A binder for this site had to cover exposed hydrophobic side chains while accommodating the polar and charged groups scattered among them. On the target, a putative PIN family toxin from a toxin-antitoxin system of Dactylococcopsis salina, helices presented isoleucines and phenylalanines alongside asparagine and serine, and the adjoining loops carried aspartates and lysines.

The target sequence: MLLTKRLEKTVPKIVLDTNILISSLISKKSFPYLLYQGWRRKEFTLITSEEQLQELKQVLQYPKLRKFINQDEARILVSALQDFTVTVADLPEVNYSKDSDDNLIIATAIAGKADLIVTGDKGDLLILKTVENISIVTASDAVSIIGIEKTDTNLS

The starting design, a 69-residue minibinder that met the target with two helices: QQRDEEREARLEEKLREFKEAEREYEEALARRRESGSGSEESARELREAKKRMDEAFEEYYDAFSEFLR

Predicted structure:
Amino acid sequence: MLLTKRLEKTVPKIVLDTNILISSLISKKSFPYLLYQGWRRKEFTLITSEEQLQELKQVLQYPKLRKFINQDEARILVSALQDFTVTVADLPEVNYSKDSDDNLIIATAIAGKADLIVTGDKGDLLILKTVENISIVTASDAVSIIGIEKTDTNLS
Amino acid sequence: QQRDEEREARLEEKLREFKEAEREYEEALARRRESGSGSEESARELREAKKRMDEAFEEYYDAFSEFLR
Repeated sequence: MLLTKRLEKTVPKIVLDTNILISSLISKKSFPYLLYQGWRRKEFTLITSEEQLQELKQVLQYPKLRKFINQDEARILVSALQDFTVTVADLPEVNYSKDSDDNLIIATAIAGKADLIVTGDKGDLLILKTVENISIVTASDAVSIIGIEKTDTNLS
Repeated sequence: QQRDEEREARLEEKLREFKEAEREYEEALARRRESGSGSEESARELREAKKRMDEAFEEYYDAFSEFLR
């Protein structure tokens, strides 16, 4: 009872859009990379959907990404997402954007009751600010909101 | 094709600009911690650096999205 209640209160639920996940592989000092590392340290719950995972797998196989991305690290990312995320199903139909990939991210967040969507898409996603009480934020805002720096691990 | 080369070059330029803005943000954060977080000037510098970094990331993200198409 006490342990269950404490675990539930300390971990925000977050969707990282597909390009944020890929960007974590491109630059190892970026805010997307810090989010990836924070997730691996269990500082937040990452919400995904099978549809998002399939999109990610397809994009990571694109030959022109090879100069930017280590393929072993890409395989590790996909394996970690398959094993350690909360994967939601039965996505709602949403029409917030002309881009079906944006709508997939929003639908995933709604189905998973996420607290945050993390994206760099100013034109289609960040401009919305909030969808169904889910805040849409930049990677740098997400790092700050979660407290991914050093101090949040010493007292938990 | 030449369009692909232009998209790749834009991505590399925006990635470089984002990394520079990120470094500037980290320097502003370090200066604020050294000053004990009491200065209005250091607080404003940090907010401005964060805004520039977020804008640079948005431009990188746009270039990356175009590169993938």

All structures and outcomes here came from a structure prediction model rather than from measurement, and real binding may differ. Each variant was made from, and compared with, the best design so far, the incumbent.

The first swap, L68->A, fell at the end of the binder's second helix, where the leucine lay against target V59, Y62 and L65. The variant was a far poorer predicted binder. Alanine made a backbone hydrogen bond to target Y62 but kept none of the packing, probably because a methyl group could not reach across that hydrophobic patch.

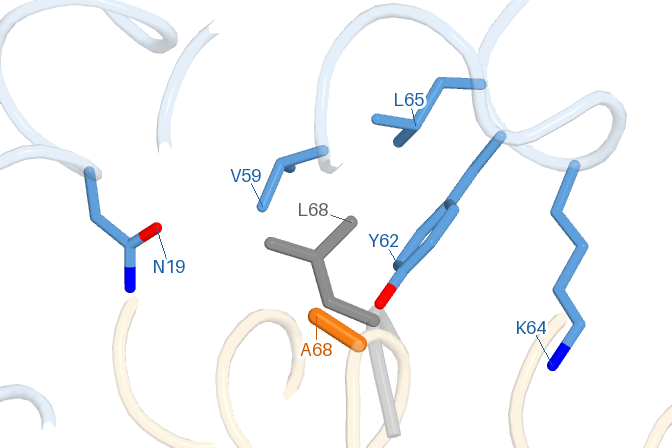
The L68->A swap, with the old side chain in gray, the new one in orange, and target residues including V59, Y62 and L65 in blue. Only one of the repeated predictions is pictured each time, with dashes for its possible hydrogen bonds; some don't hold up in repeat predictions, and the text doesn't count them.

Y61->H changed a tyrosine in the same helix that hydrogen-bonded to target D17 and rested against D17, N19, I20, G120 and D121. This gave a much poorer predicted binder. The model could not place the variant with confidence, so there were no new contacts to read. The smaller, more polar ring may have been unable to cover the same surface.

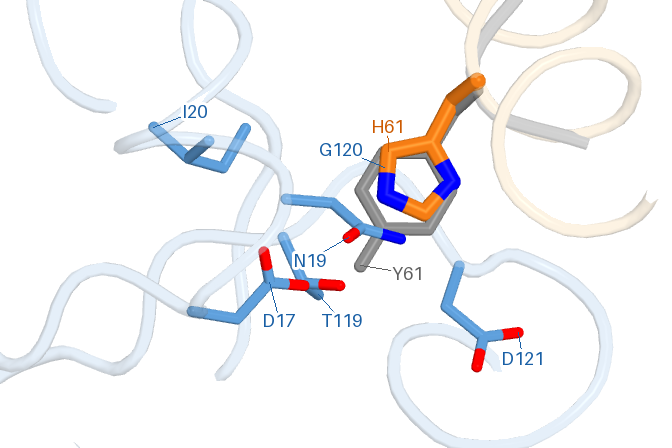
Y61->H beside target D17, N19, I20, G120 and D121.

In the binder's first helix, K19->E reversed the charge of a lysine that only grazed target S27. The result was a better predicted binder and became the incumbent. The glutamate hydrogen-bonded to S27 and lay against K29 in the same target loop. An acid plausibly suited a loop offering a hydroxyl and a positive charge better than another lysine had.

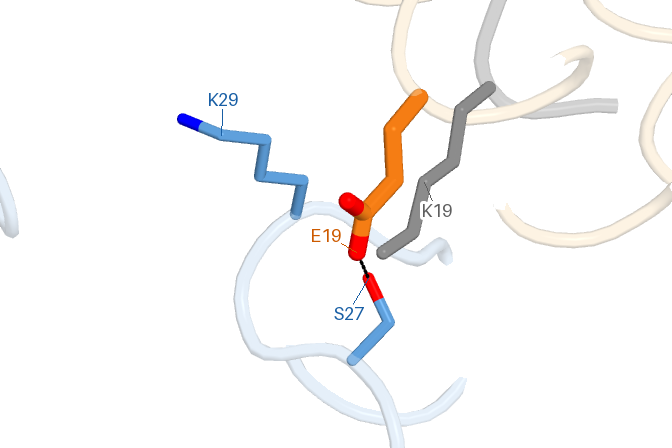
K19->E with target S27 and K29.

F57->M replaced a ring on the second helix that sat against target S30, F31 and P32. The methionine version proved a far poorer predicted binder. Of those target residues it reached only F31, suggesting that a flexible chain, though hydrophobic, could not stand in for a broad, rigid aromatic face.

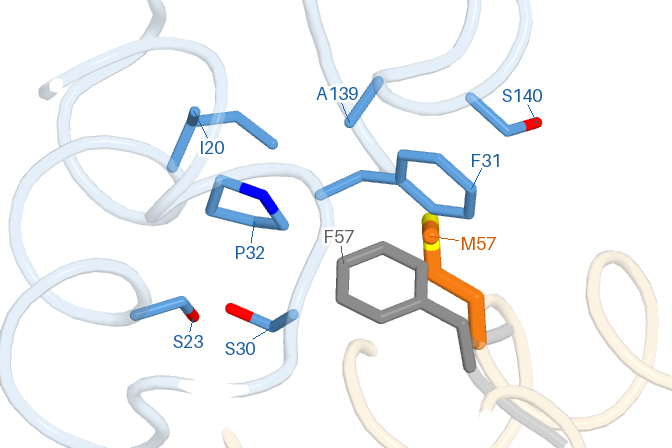
F57->M among target residues including I20, S30, F31 and P32.

E22->K/F67->K put a lysine into each binder helix. E22 had touched target K29 and formed a salt bridge with target K150, while F67 had packed against target K64 and F68, with a backbone hydrogen bond to the former. Together the swaps made a much poorer predicted binder, for which no reliable placement emerged. Positive charge near the target's lysines and the loss of a ring were both plausible causes, but their effects could not be separated.

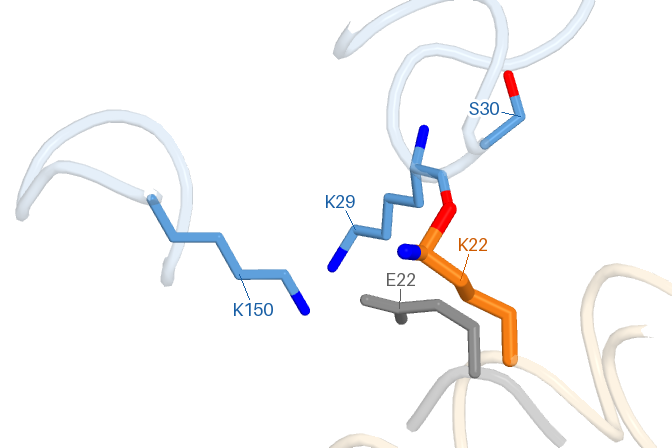
E22->K near target K29, S30 and K150.

Y61->R exchanged the binder tyrosine that, in this incumbent, lay against target N19, I20 and G120. It yielded a poorer predicted binder. Arginine hydrogen-bonded to the backbone of target G120 and touched G120 and D121, but it left N19 and I20, and the binder shifted on the target. The new polar contact apparently did not repay the lost ring packing.

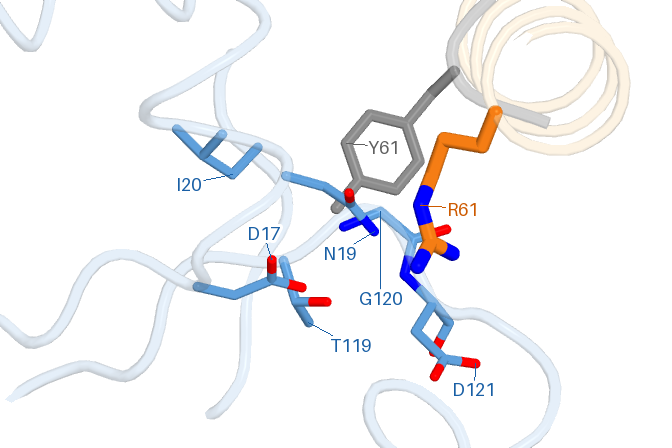
Y61->R with target D17, N19, I20, G120 and D121.

E19->A trimmed the binder glutamate that hydrogen-bonded to target S27 and leaned on K29. The predicted binder was poorer for it. Alanine made no consistent contact with the target, which suggested that the earlier gain had come at least partly from the glutamate's own interactions, beyond the removal of a lysine.

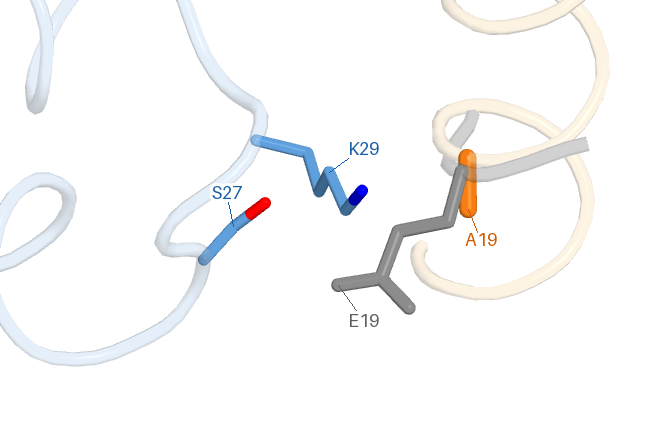
E19->A opposite target S27 and K29.

F67->Y added a hydroxyl to the binder ring lying against target K64 and F68. Predicted binding was essentially unchanged, and the incumbent stayed. Tyrosine kept the packing and the backbone hydrogen bond, and added a hydrogen bond to the main chain of target K64. The ring common to both residues seemed to be what counted.

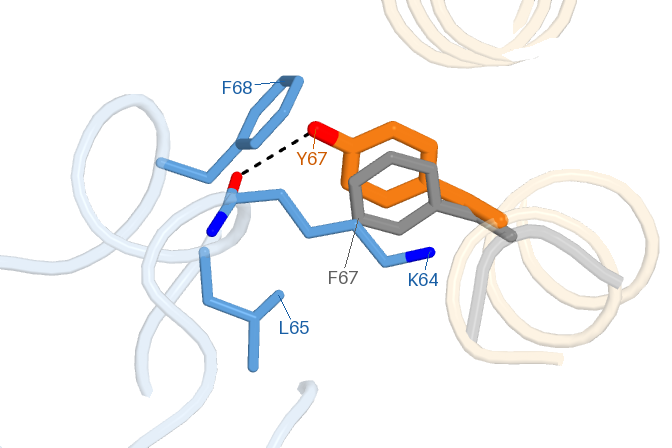
F67->Y alongside target K64, L65 and F68.

With L68->H, an imidazole replaced the binder leucine that was then touching target V59 and L65. A far poorer predicted binder resulted. Histidine hydrogen-bonded to target N19 and met V59 and Y62 but lost L65, and several contacts around target K29 and F31 also went. Taken with the alanine result, this suggested that the position needed both bulk and a nonpolar surface.

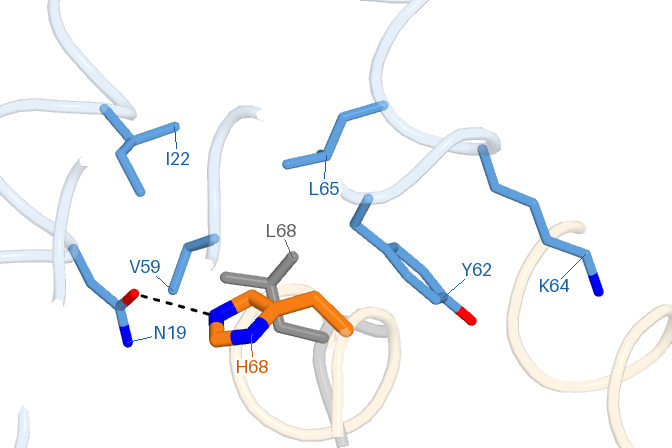
L68->H amid target N19, V59, Y62 and L65.

Q2->R altered the start of the binder's first helix, where the glutamine had no lasting contact with the target. The variant was neither a better nor a poorer predicted binder and was not kept. Arginine found no partner either, as expected so far from the interface.

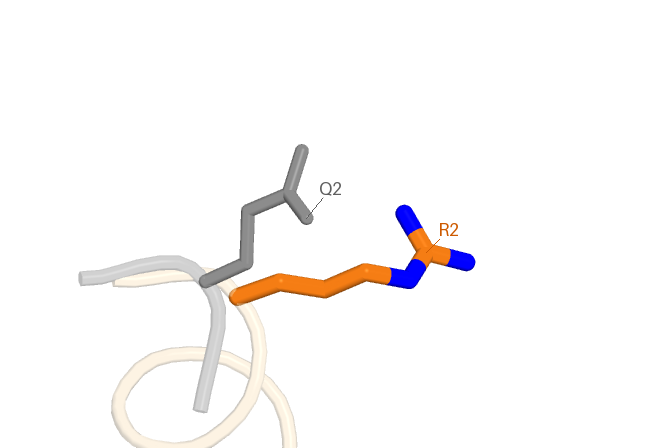
Q2->R, with no target residue near enough to be drawn.

E12->P replaced a first-helix glutamate that formed a salt bridge with target K67 and rested on target F68. This one was a much poorer predicted binder. Proline still touched F68, but the salt bridge was gone, as was the packing of binder E8 on that ring. Lacking a backbone amide hydrogen, proline probably disturbed the helix as well as removing the charge.

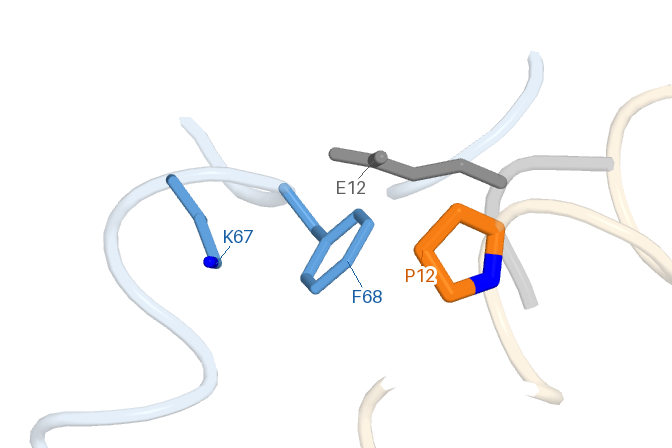
E12->P next to target K67 and F68.

F64->H changed a second-helix ring seated among target N19, I22, S23 and I26. It came out a poorer predicted binder. Histidine touched all the same residues, so the contacts alone did not explain the drop. One possibility was the cost of burying polar ring nitrogens against isoleucines.

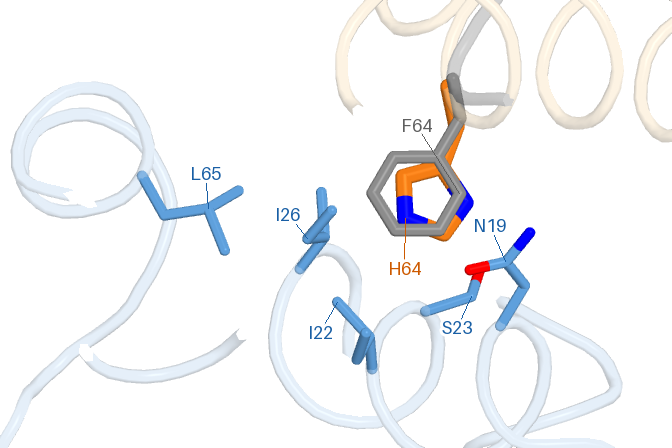
F64->H against target N19, I22, S23 and I26.

F18->S removed a first-helix ring that lay on target K29 and S30. The variant was a better predicted binder and took over as the incumbent. Serine itself had no stable target contact, but binder E22 and Y25 now reached target F31, and binder K50 paired with target D141. In exchange, E22 left target K29 and binder F57 left F31. The bulky ring may have been a poor match for that polar stretch, and its removal may have let the neighbours settle differently.

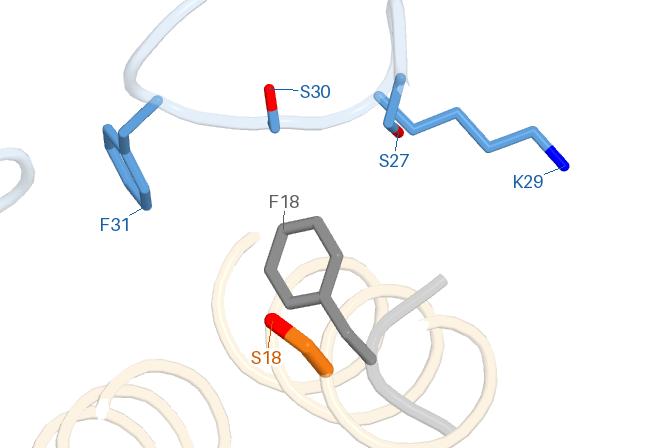
F18->S near target S27, K29, S30 and F31.

F64->Y/F67->I changed two binder rings at once. F64 had packed against target N19, I22, I26 and L65, and F67 against target K64, L65 and F68. The pair produced a far poorer predicted binder. Tyrosine kept its packing and hydrogen-bonded to target N19, which lost its bond to binder S65. Isoleucine touched only target K64, without the former backbone hydrogen bond. Either an intruding hydroxyl or the reduced packing could have been responsible.

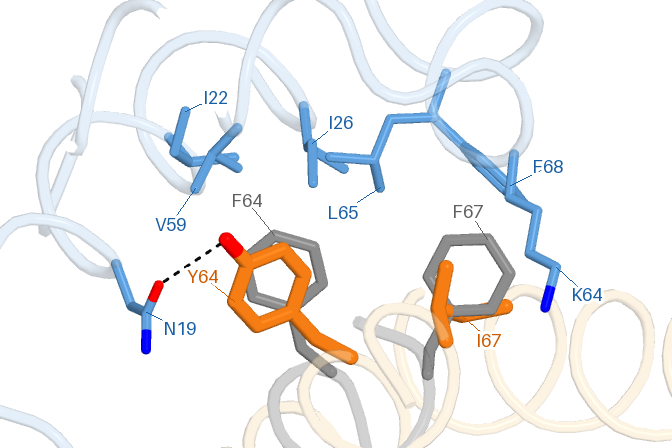
F64->Y/F67->I with target N19, I22, I26, K64, L65 and F68.

In E58->A/Y61->F, the binder glutamate had formed a salt bridge with target K122, and the tyrosine had hydrogen-bonded to target D17 and T119 while packing against D17, N19, I20, G120 and D121. As a predicted binder the variant was about level with the incumbent, which was retained. Alanine still touched K122 and phenylalanine kept all of the ring's packing, although the salt bridge and hydrogen bonds disappeared. Unless the swaps offset each other, those polar interactions added little.

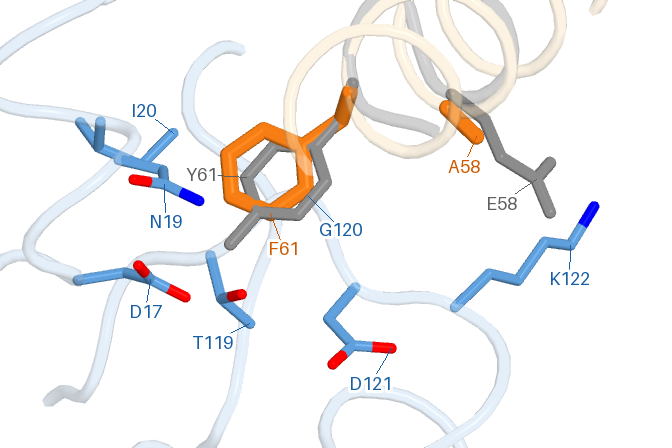
E58->A/Y61->F beside target D17, N19, I20, T119 and K122.

E22->T/M53->Q involved residues on different binder helices that both touched target F31. The glutamate also hydrogen-bonded to the F31 backbone and lay against target S30. This combination made a better predicted binder, and both swaps were carried forward. Threonine packed against target K29 and hydrogen-bonded to its backbone, while glutamine stayed on F31. Binder F57 regained F31 as Y25 lost it, binder K50 traded target D141 for S140, and binder D54 no longer sat near the like charge of D141. A snugger fit along the loop or less repulsion could have helped, but neither swap could be credited alone.

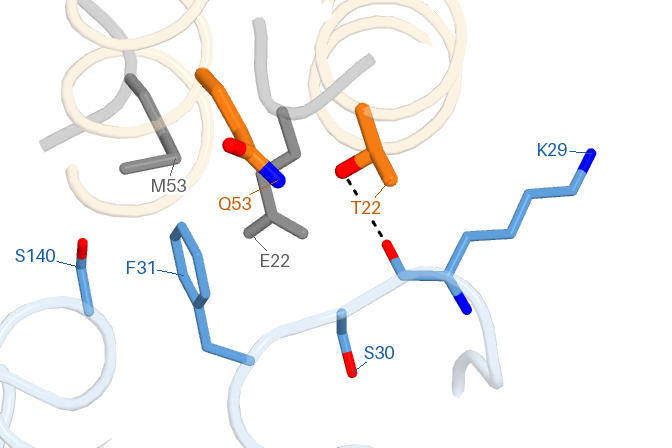
E22->T/M53->Q with target K29, S30, F31 and S140.

L46->A shortened a second-helix leucine that had no regular partner on the target. It made no real difference to predicted binding and was not adopted. Alanine was likewise out of contact, so the leucine's bulk appeared dispensable.

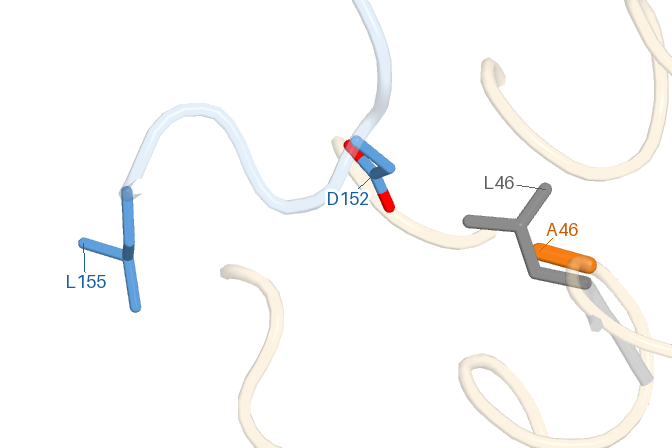
L46->A with target D152 and L155.

Y61->K replaced the binder tyrosine, now hydrogen-bonded to target D17 and packed against D17, N19, I20 and G120. The outcome was a far poorer predicted binder. Lysine touched target N19, G120 and D121 but lost D17 and I20, and the binder moved from its previous position. As with arginine, a positive charge near the aspartates seemed no substitute for a six-membered aromatic ring.

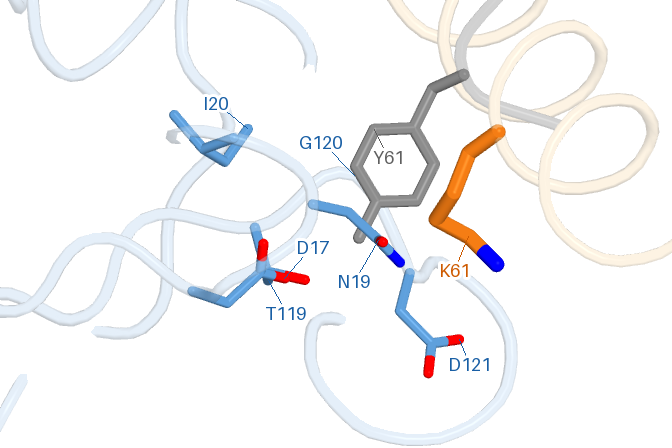
Y61->K among target D17, N19, I20, G120 and D121.

L46->Q put an amide in place of the binder leucine that lacked any steady hold on the target. The variant was a comparable predicted binder, and the incumbent stood. Glutamine made no persistent contact either, and the loss of a distant hydrogen bond between binder S65 and target N19 carried no evident cost.

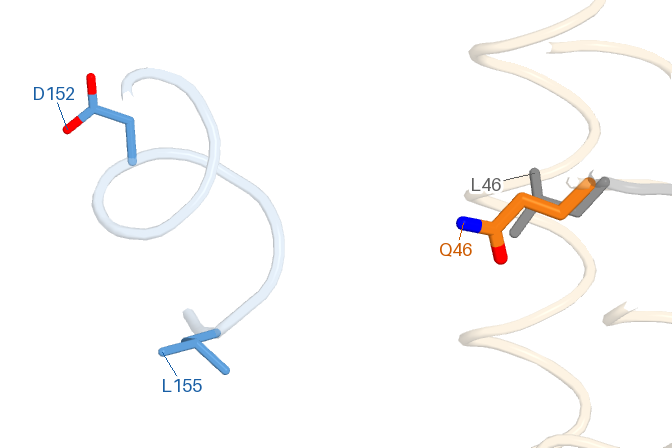
L46->Q with target D152 and L155.

The best design overall carried F18->S/K19->E/E22->T/M53->Q. It was a far better predicted binder than the starting design, and its interface was modelled with confidence.

Its sequence: QQRDEEREARLEEKLRESEEATREYEEALARRRESGSGSEESARELREAKKRQDEAFEEYYDAFSEFLR

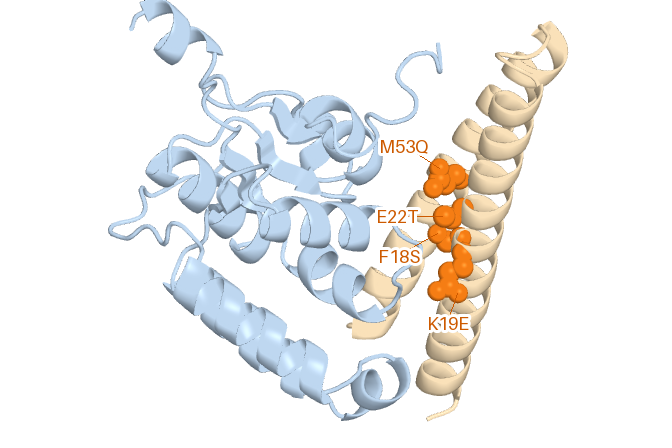
The whole final complex, with the target in pale blue, the binder in pale orange and the side chains that differ from the start as orange spheres.

For this target, the predictions favored a row of large, mostly nonpolar side chains along the binder's second helix. In the final design, binder F57 covered target I20, F31, P32 and A139, and binder Y61 lay over target D17, N19, I20 and G120. Binder F64 met target N19, I22, I26 and L65, while binder L68 lay on target V59, Y62 and L65. Phenylalanine was preferred at binder positions 57 and 64, and leucine at 68. Tyrosine or phenylalanine served at 67, against target K64 and F68, and apparently at 61 too, although phenylalanine was tried there only alongside another swap.

On the first helix, the predictions favored polar partners for the target's polar edge: glutamate at binder position 12 facing target K67, glutamate at 19 facing target S27 and K29, and a small serine over phenylalanine at 18. Threonine at 22 was favored as a pair with glutamine at 53 on the second helix, whereas binder positions 2 and 46 were indifferent to the swaps tried.

The changes to avoid, by these predictions, were proline within the first helix, methionine at 57, alanine at 19 or 68, histidine at 61, 64 or 68, and a basic side chain at 61. Along the hydrophobic row, no variant that gained a hydrogen bond became a better predicted binder, so the model favored keeping that packing intact and adjusting the polar contacts around it.